# Redesigning a minibinder against a single-stranded DNA-binding protein

The target, a single-stranded DNA-binding protein from an unclassified Microbacterium: MALRTSTGIRGFVVSDPLLTHTLQRARLYFRFGQERPGSPAAEREYDYGDMVLFGSAAESAYEHLRKGDRFTAEGRVRTDETGRSQFIAGSIGVNGQNHHIRVLHSPAAARDAASADPPSAPERLASSATRE

The starting binder, 75 residues long: MSEEKRKRILEILKLVRKEFPKEFQGLAEFFKNPEDENNIAALHGYDFALSVLEEYFGVEASRSEVREVVEEILQ

In silico complex, binder last:
């Protein structure tokens, strides 16, 4: 086997994510929805499931995923005997197909980005720091 | 289910009740009305119990097996 693969899904968050710190690692839980294939836009139908993540992926997703967000995830599906499905994700990211996404790597960078204006703004500290 | 499996699930779910009382309350509520897709705490409680059983303790339990043990705990 040359490549390792996993199952990918897309959907949208329908409940406020819940983060629980368990015995050994964090666990993130939320309900998600998917548009049912073939349903017309005026009468769009949805299927729902449970999303679960563990560890640092759970903590990271808790920081940036909100109810209403679209996501892409990879992992595996678990289905119980009644047909209820759970997705156990290894990783998850915001599906920014219709949005601009900016990655913030530190609290200081987050504060700077929140206060930063386009290059035409005179209040940015960057103009005084650019001696290069 | 075997009596050994039943005792194992019982021990684990009693631990959940002790250490995660909110999640156990949700699990108990889930079985009162499993079709209620708006009761997020109940859905979470059931899903949490499955995670504890399978991911932490390596026990694969069906919904009916979990229900039987929860009902025993609540007697």
């Amino acid at each position: 086997m040359a490549l390792r693969t996993s199952t990918g899904i897309r959907g949208f968050v329908v409940s406020d994510p819940l983060l629980t710190h368990t015995l050994q690692r964090a666990r993130l839980y939320f309900r998600f929805g998917q548009e049912r294939p073939g349903s017309p836009a005026a009468e769009r139908e949805y299927d729902y499931g449970d999303m679960v993540l563990f560890g640092s992926a759970a903590e990271s997703a808790y920081e940036h995923l909100r109810k209403g967000d679209r996501f892409t995830a990879e992992g595996r599906v678990r289905t119980d005997e009644t047909g209820r499905s759970q997705f156990i994700a290894g990783s998850i990211g915001v599906n920014g197909q219709n949005h601009h996404i900016r990655v913030l790597h530190s609290p200081a960078a987050a504060r700077d980005a929140a206060s930063a204006d386009p290059p035409s703004a005179p209040e940015r500290l960057a103009s005084s720091a650019t001696r290069e | 289910m075997s009596e050994e499996k039943r005792k194992r699930i019982l021990e684990i779910l009693k631990l959940v009740r002790k250490e995660f009382p909110k999640e156990f309350q949700g699990l108990a509520e889930f079985f009162k009305n499993p079709e209620d897709e708006n009761n997020i705490a109940a859905l979470h409680g059931y899903d949490f119990a499955l995670s504890v059983l399978e991911e932490y303790f390596g026990v694969e339990a069906s919904r009916s097996e979990v229900r039987e043990v929860v009902e025993e705990i609540l007697q």

The site is a set of target strands and adjoining loops. The strands present Leu18, Tyr29 and Phe54 among many charged residues, including Arg27, Arg31, Asp50, Arg76, Arg78, Asp80 and Arg84. One loop runs from Thr22 to Arg25, and another holds Glu81 and Thr82. The binder meets this surface mainly with its third helix.

All structures and binding outcomes here are computed, and none has been measured. Each trial changes the current lead, initially the starting binder, and is judged against it.

## Trial 1: Glu37 to Ser, Phe48 to Tyr

The binder's loop residue Glu37 forms a salt bridge with target Arg31, while Phe48, in helix 3, rests against target Thr20, Thr22 and Arg27. What follows from removing a charge and adding a hydroxyl?

Prediction: The variant is a far poorer predicted binder, with no reliable placement on the target. Losing the salt bridge may matter, but this trial cannot separate the changes.

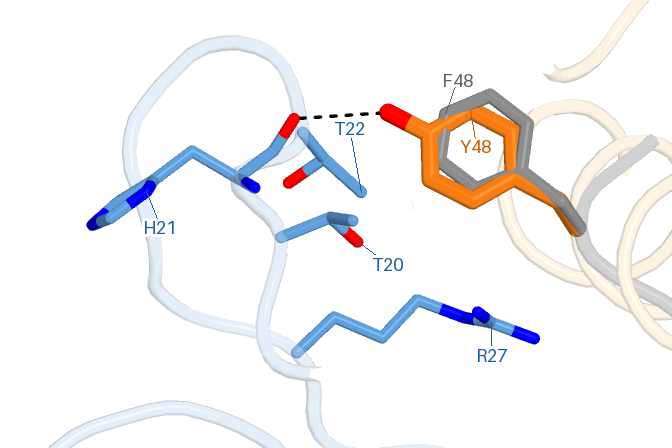
Phe48 to Tyr beside target Thr20, Thr22 and Arg27, with the old side chain gray, the new one orange and target residues blue. In every panel, a dashed line is a polar contact in that particular model; some don't hold up in repeat predictions, and the text doesn't count them.

## Trial 2: Phe48 to Asn, Leu50 to Ala

Binder Phe48 covers target Thr20, Thr22 and Arg27, and Leu50, on the same helix, leans on target Arg78. Can smaller side chains serve?

Prediction: The pair is predicted to weaken binding greatly, and no dependable complex emerges. Both changes remove nonpolar surface, a plausible cause.

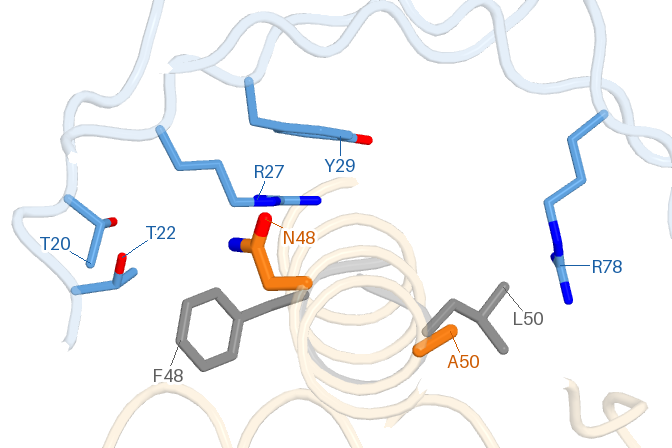
Phe48 to Asn and Leu50 to Ala, laid onto the earlier design's pose, near target Thr22, Arg27 and Arg78.

## Trial 3: Leu43 to Gln

In the binder's third helix, Leu43 lies against target Arg31. Would a polar amide suit this spot?

Prediction: The predicted effect is negative. Gln43 hydrogen-bonds to target Arg84 but leaves Arg31, and contacts with target Thr20 and Phe54 are lost elsewhere. The new bonding apparently cannot repay the lost packing.

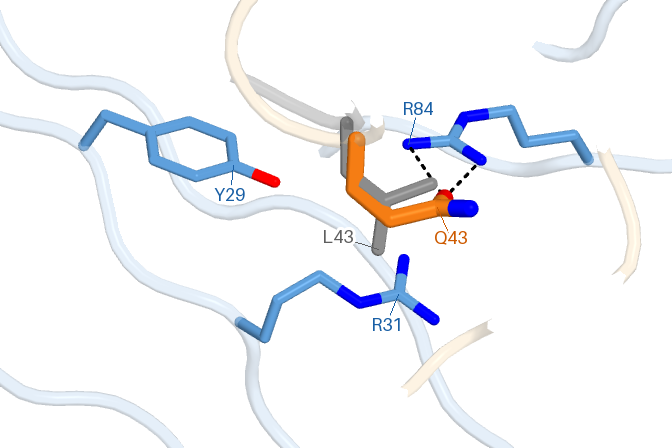
Leu43 to Gln near target Tyr29, Arg31 and Arg84.

## Trial 4: Leu50 to Glu, Arg63 to Ser

Binder Leu50 touches target Arg78. Arg63, in helix 4, pairs with target Asp80 and hydrogen-bonds to Glu81 and Thr82, but sits near the like charge of Arg84. How does a more acidic binder fare?

Prediction: It is a much poorer predicted binder, and its position is uncertain. Glutamate could in principle pair with target Arg78, but stripping away both original side chains may cost too much packing.

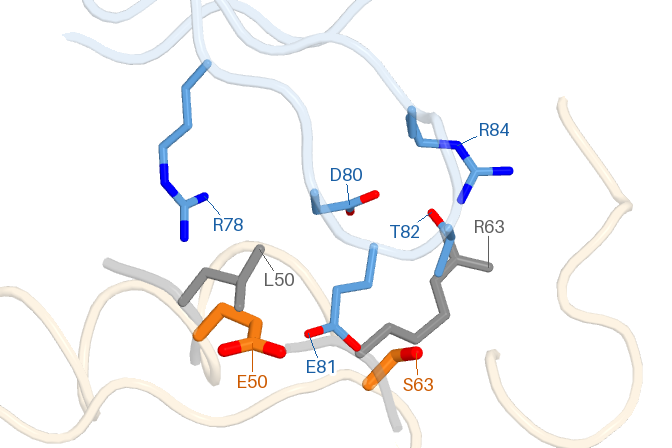
Leu50 to Glu and Arg63 to Ser near target Arg78, Asp80 and Thr82.

## Trial 5: Leu43 to Val

Valine keeps the nonpolar character with which binder Leu43 meets target Arg31. Is that enough?

Prediction: This change is predicted to weaken binding sharply, leaving no trustworthy docking. Valine is shorter and less comfortable in a helix, so reach or helix stability may suffer.

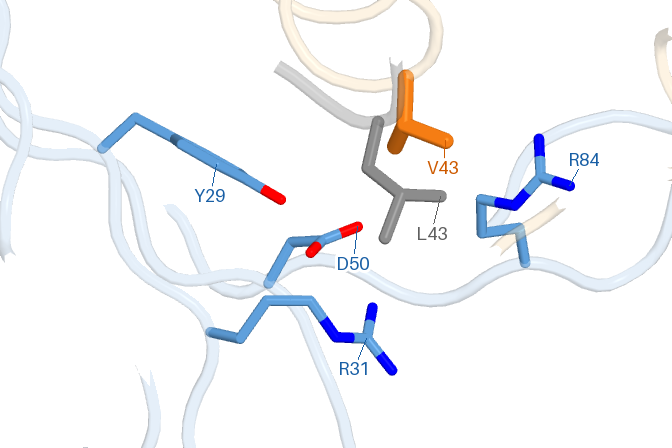
Leu43 to Val near target Tyr29 and Arg31.

## Trial 6: Phe20 to His, Arg63 to Tyr

The binder's loop residue Phe20 touches target Thr20 and Thr22, while Arg63 engages target Asp80, Glu81 and Thr82, close to Arg84. What happens with a polar ring at each position?

Prediction: The variant is a better predicted binder and becomes the current lead. His20 stays against target Thr22. Tyr63 lies along target Glu81 and Thr82, keeping the backbone hydrogen bond to Glu81. Binder Phe30, Pro34 and Tyr46 now reach target Arg84, perhaps because a repelling charge is gone, though neither change is tested alone.

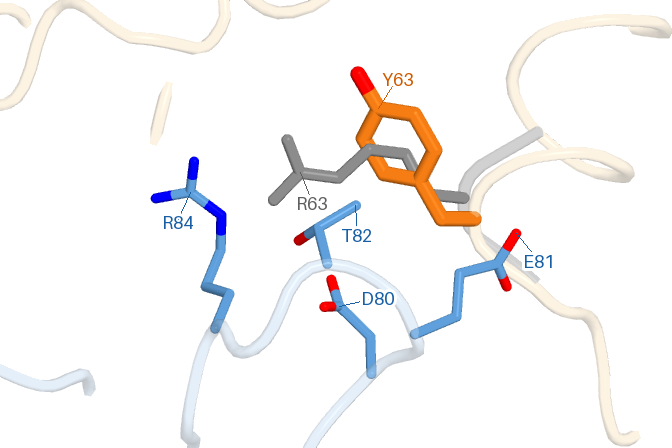
Arg63 to Tyr near target Asp80, Glu81, Thr82 and Arg84.

## Trial 7: Tyr56 to Asn, Tyr63 to Val

Binder Tyr56, in helix 3, hydrogen-bonds to target Thr22 and contacts Gln24 and Phe54. Tyr63 lines target Glu81 and Thr82. Can the binder spare both rings?

Prediction: The predicted effect is strongly negative, with no convincing bound arrangement. Valine may cover the target loop too poorly, but the changes cannot be disentangled.

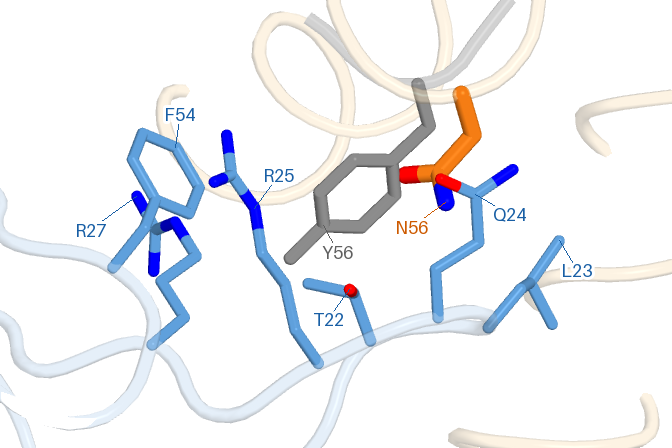
Tyr56 to Asn near target Thr22, Gln24 and Phe54.

## Trial 8: Glu23 to Lys, Leu43 to Tyr

Binder Glu23, in helix 2, only grazes target Thr20, and Leu43 meets target Arg31. What do a reversed charge and a larger side chain bring?

Prediction: A far poorer predicted binder results, without a settled position. Tyrosine may crowd the space beside target Arg31, or lysine may be unwelcome near so many arginines.

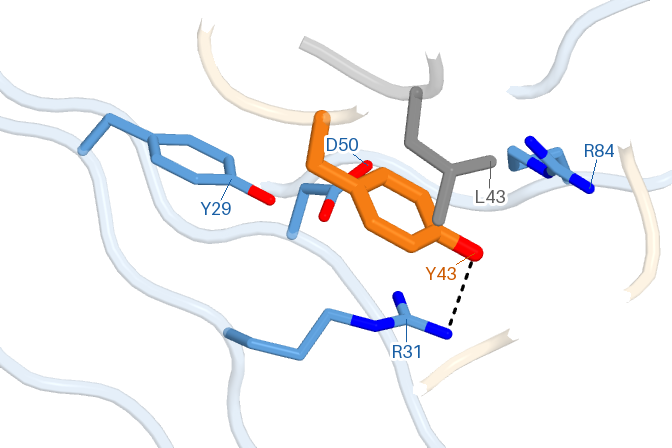
Leu43 to Tyr near target Tyr29, Arg31 and Arg84.

## Trial 9: His44 to Phe, Ser64 to Lys

Binder His44, in helix 3, nestles against target Leu18 and Tyr29 and hydrogen-bonds to Arg27. Ser64, in helix 4, hydrogen-bonds to target Glu81. Do a nonpolar ring and a positive charge suit these partners?

Prediction: Together they are predicted to weaken binding severely, and the complex is unreliable. Phenylalanine cannot make histidine's side-chain hydrogen bonds, and lysine may fit poorly where serine sat.

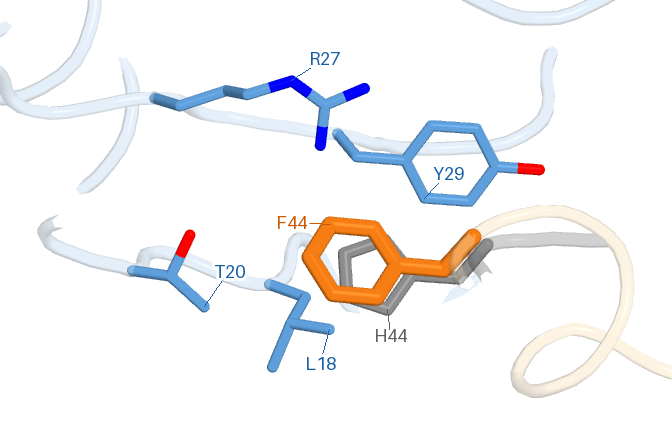
His44 to Phe near target Leu18, Arg27 and Tyr29.

## Trial 10: Glu37 to Lys, Glu55 to Ile

Binder Glu37 now pairs with target Arg31 and Arg84. Glu55, in helix 3, pairs with target Arg76 and touches Phe54. How much do these acids matter?

Prediction: The variant is a poorer predicted binder. Ile55 still contacts target Phe54, but Lys37 only brushes Arg31. The salt bridges at both positions vanish, which probably explains the decline.

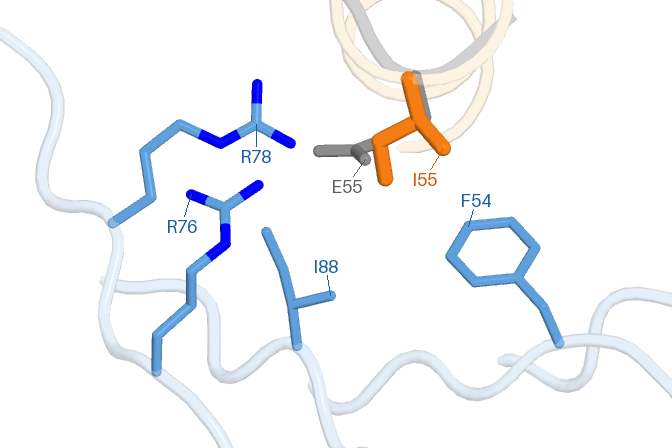
Glu55 to Ile near target Phe54, Arg76 and Arg78.

## Trial 11: Leu43 to Gln

Binder Leu43 still rests on target Arg31, but the current lead now carries His20 and Tyr63. Does glutamine behave differently here?

Prediction: The predicted effect is again negative, and this time large. Gln43 hydrogen-bonds to target Arg84, while binder Phe30 and Pro34 lose hold of that residue. Glutamine may disrupt those contacts besides giving up target Arg31.

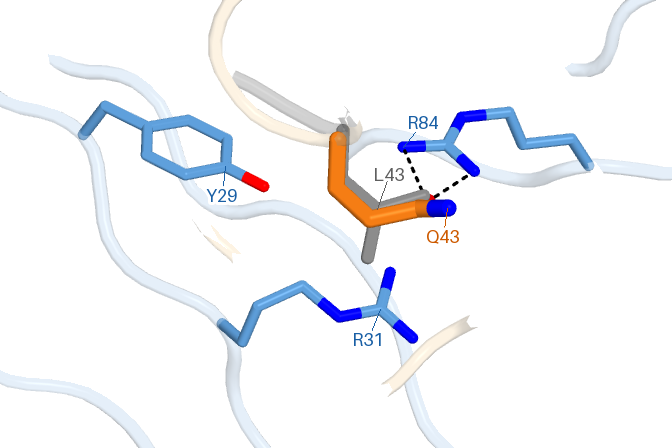
Leu43 to Gln beside target Arg31 and Arg84.

## Trial 12: Glu19 to Lys, Tyr56 to Asp

Binder Glu19, in helix 1, has no consistent target partner. Tyr56 touches target Thr22, Gln24 and Phe54. What comes of reversing one charge and trading a ring for a short acid?

Prediction: The pair is predicted to strengthen binding, and both changes enter the current lead. Asp56 hydrogen-bonds to target Thr22 and the backbone of Leu23. Binder Lys19 and Leu15 settle against target Leu23, while Phe48 reaches target His21 and Val52 reaches Thr22. The smaller residue may let this loop sit closer, although credit cannot be divided.

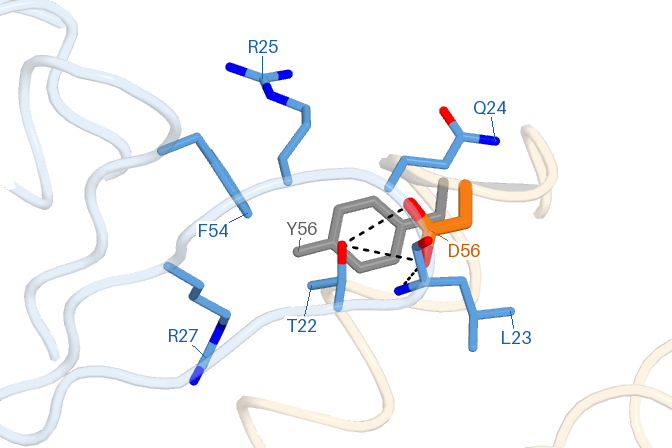
Tyr56 to Asp near target Thr22, Leu23 and Gln24.

## Trial 13: Leu50 to Trp, Ser62 to His

Binder Leu50 contacts target Arg78, and the loop residue Ser62 skims target Glu81. Does more bulk help?

Prediction: This is a poorer predicted binder. Trp50 spreads over target Arg78, Thr79, Asp80 and Gln86, while His62 remains peripheral. Binder Asp47 loses its packing with target Gln86, so the large ring may displace a neighbor.

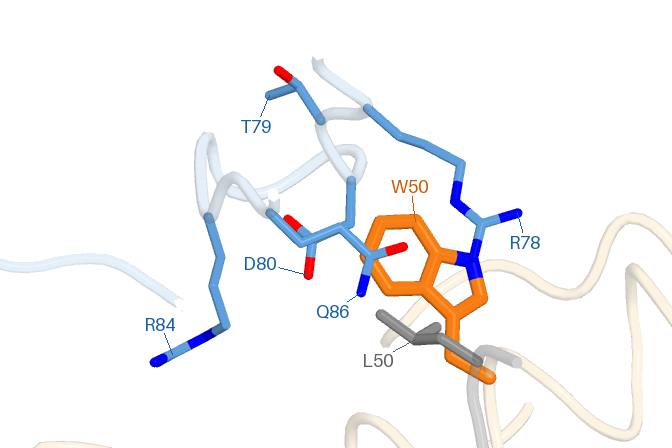
Leu50 to Trp near target Arg78, Asp80 and Gln86.

## Trial 14: Lys19 to Phe

Binder Lys19 lies against target Leu23. Would a fully nonpolar partner make a difference?

Prediction: Predicted binding is essentially unchanged, and Lys19 stays. Phe19 makes the same contact, suggesting that lysine's carbon chain already supplies enough nonpolar surface.

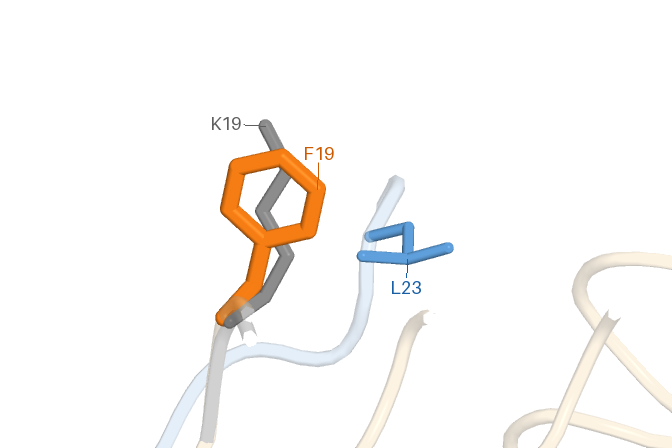
Lys19 to Phe beside target Leu23.

## Trial 15: Tyr46 to Arg, Asp56 to Glu

Binder Tyr46, in helix 3, hydrogen-bonds to target Asp80 and touches Arg84. Asp56 holds the target's Thr22–Gln24 loop. What do a new positive charge and a longer acid do?

Prediction: The predicted effect is heavily negative. Arg46 forms a salt bridge with target Asp80 but leaves Arg84, and Glu56 keeps hold of the loop. Binder contacts with target His21, Arg78 and Gln86 are lost, hinting at a shifted helix, though the contacts hardly explain so large a drop.

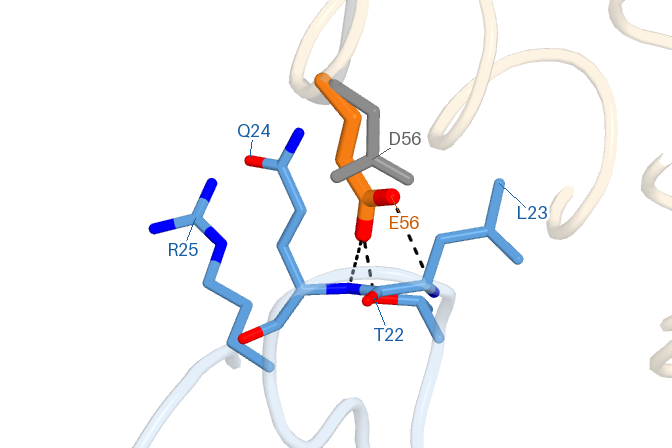
Asp56 to Glu near target Thr22, Leu23 and Gln24.

## Trial 16: Glu37 to Tyr, Phe57 to Leu

Binder Glu37 pairs with target Arg31, and Phe57, in helix 3, touches target Leu23. What if one position gains a ring and the other loses one?

Prediction: The changes are predicted to weaken binding. Tyr37 scarcely reaches target Arg31 or Arg84, Leu57 has no stable target contact, and binder Asp56 loses its hydrogen bonds to target Thr22 and Leu23. Either the missing salt bridge or the loosened loop could be responsible.

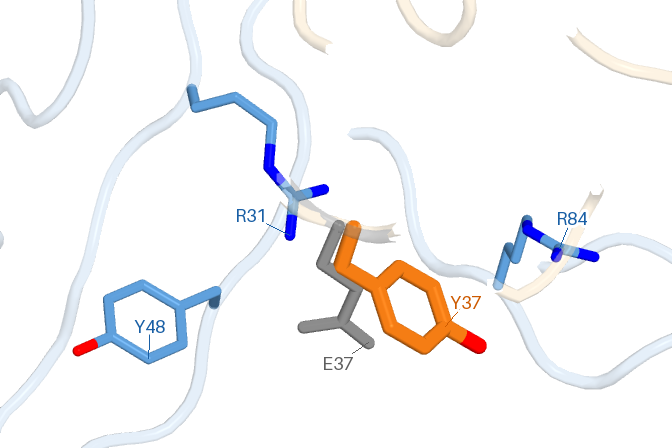
Glu37 to Tyr near target Arg31 and Arg84.

## Trial 17: Asp47 to Ser

Binder Asp47, midway along helix 3, forms a salt bridge with target Arg27 and contacts Tyr29 and Gln86, close to the like charge of Asp50. How does a neutral hydroxyl compare?

Prediction: The variant is a better predicted binder and becomes the current lead. Ser47 hydrogen-bonds to target Arg27 and still touches Tyr29. Relief from repulsion by target Asp50 probably outweighs the lost salt bridge and Gln86 contact.

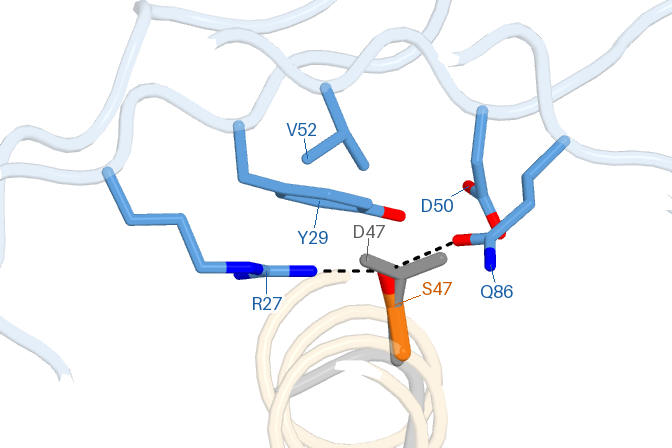
Asp47 to Ser near target Arg27, Tyr29 and Asp50.

## Trial 18: Glu55 to Tyr

Binder Glu55 now pairs with target Arg25 and Arg76 and touches Phe54. Is its charge needed?

Prediction: The predicted effect is about neutral, and Glu55 stays. Tyr55 keeps the contact with target Phe54 and hydrogen-bonds to Arg76 and Arg25. Binder Asp56 takes up a salt bridge with target Arg25, which may compensate.

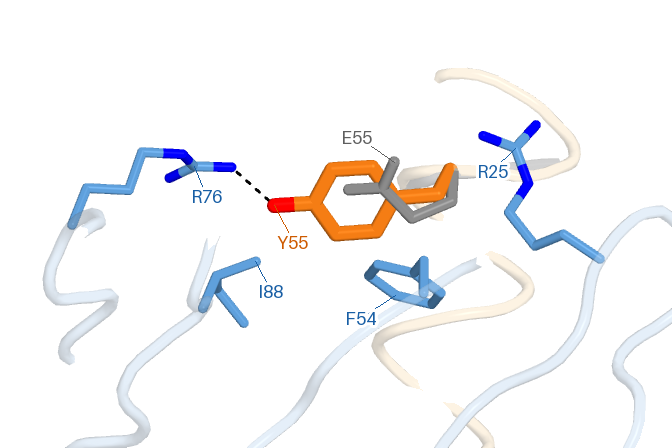
Glu55 to Tyr near target Arg25, Phe54 and Arg76.

## Trial 19: Phe48 to Tyr

Binder Phe48 now sits against target His21, Thr22 and Arg27. What does the hydroxyl do on its own?

Prediction: Predicted binding scarcely moves, and Phe48 stays. Tyr48 adds a hydrogen bond to the backbone of target His21, but binder His20 loses its own, and Lys19 leaves target Leu23. This tolerance casts suspicion on Glu37 to Ser in trial 1, although the surrounding design differs.

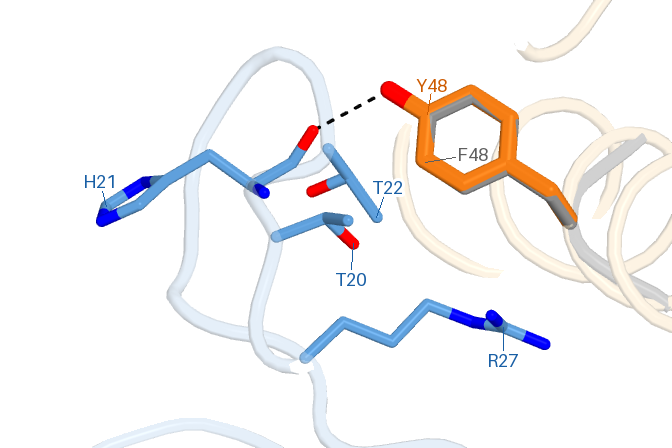
Phe48 to Tyr near target His21, Thr22 and Arg27.

## The resulting design

The best design comes from trial 17 and carries Glu19 to Lys, Phe20 to His, Asp47 to Ser, Tyr56 to Asp and Arg63 to Tyr. It is a far better predicted binder than the start, with a confidently modelled interface.

Its sequence: MSEEKRKRILEILKLVRKKHPKEFQGLAEFFKNPEDENNIAALHGYSFALSVLEEDFGVEASYSEVREVVEEILQ

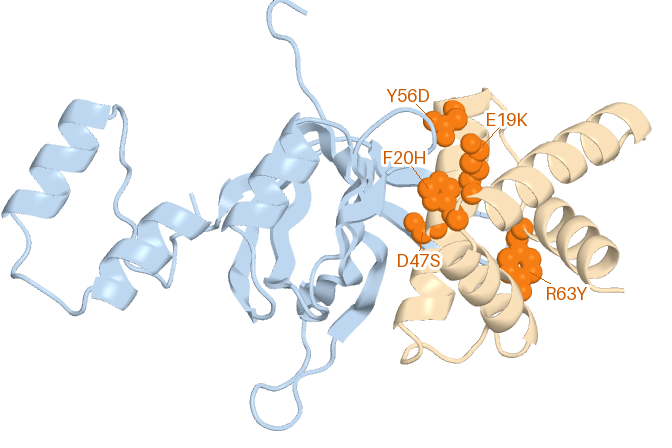
The final complex, with the target pale blue, the binder pale orange and side chains that differ from the start as orange spheres.

## What this target wants from a binder

Along binder helix 3, the predictions favor leucine at 43 against target Arg31, and a small neutral hydrogen-bonder at 47 between target Arg27 and Asp50. Position 48 accepts phenylalanine or tyrosine, and 55 accepts glutamate or tyrosine, both able to bond with target Arg76.

With less certainty, because these positions changed only in pairs, the predictions favor keeping binder Glu37, His44, Tyr46 and Leu50. They also favor Asp56 and Phe57 at the target's Thr22–Gln24 loop, with nonpolar surface at 19, and Tyr63 and Ser64 at the target's Glu81–Thr82 loop.

They argue against replacing binder Leu43, crowding position 50, or placing like charges near target Asp50 and Arg84. A new salt bridge or broader contact is no guarantee of better predicted binding when neighboring contacts are lost.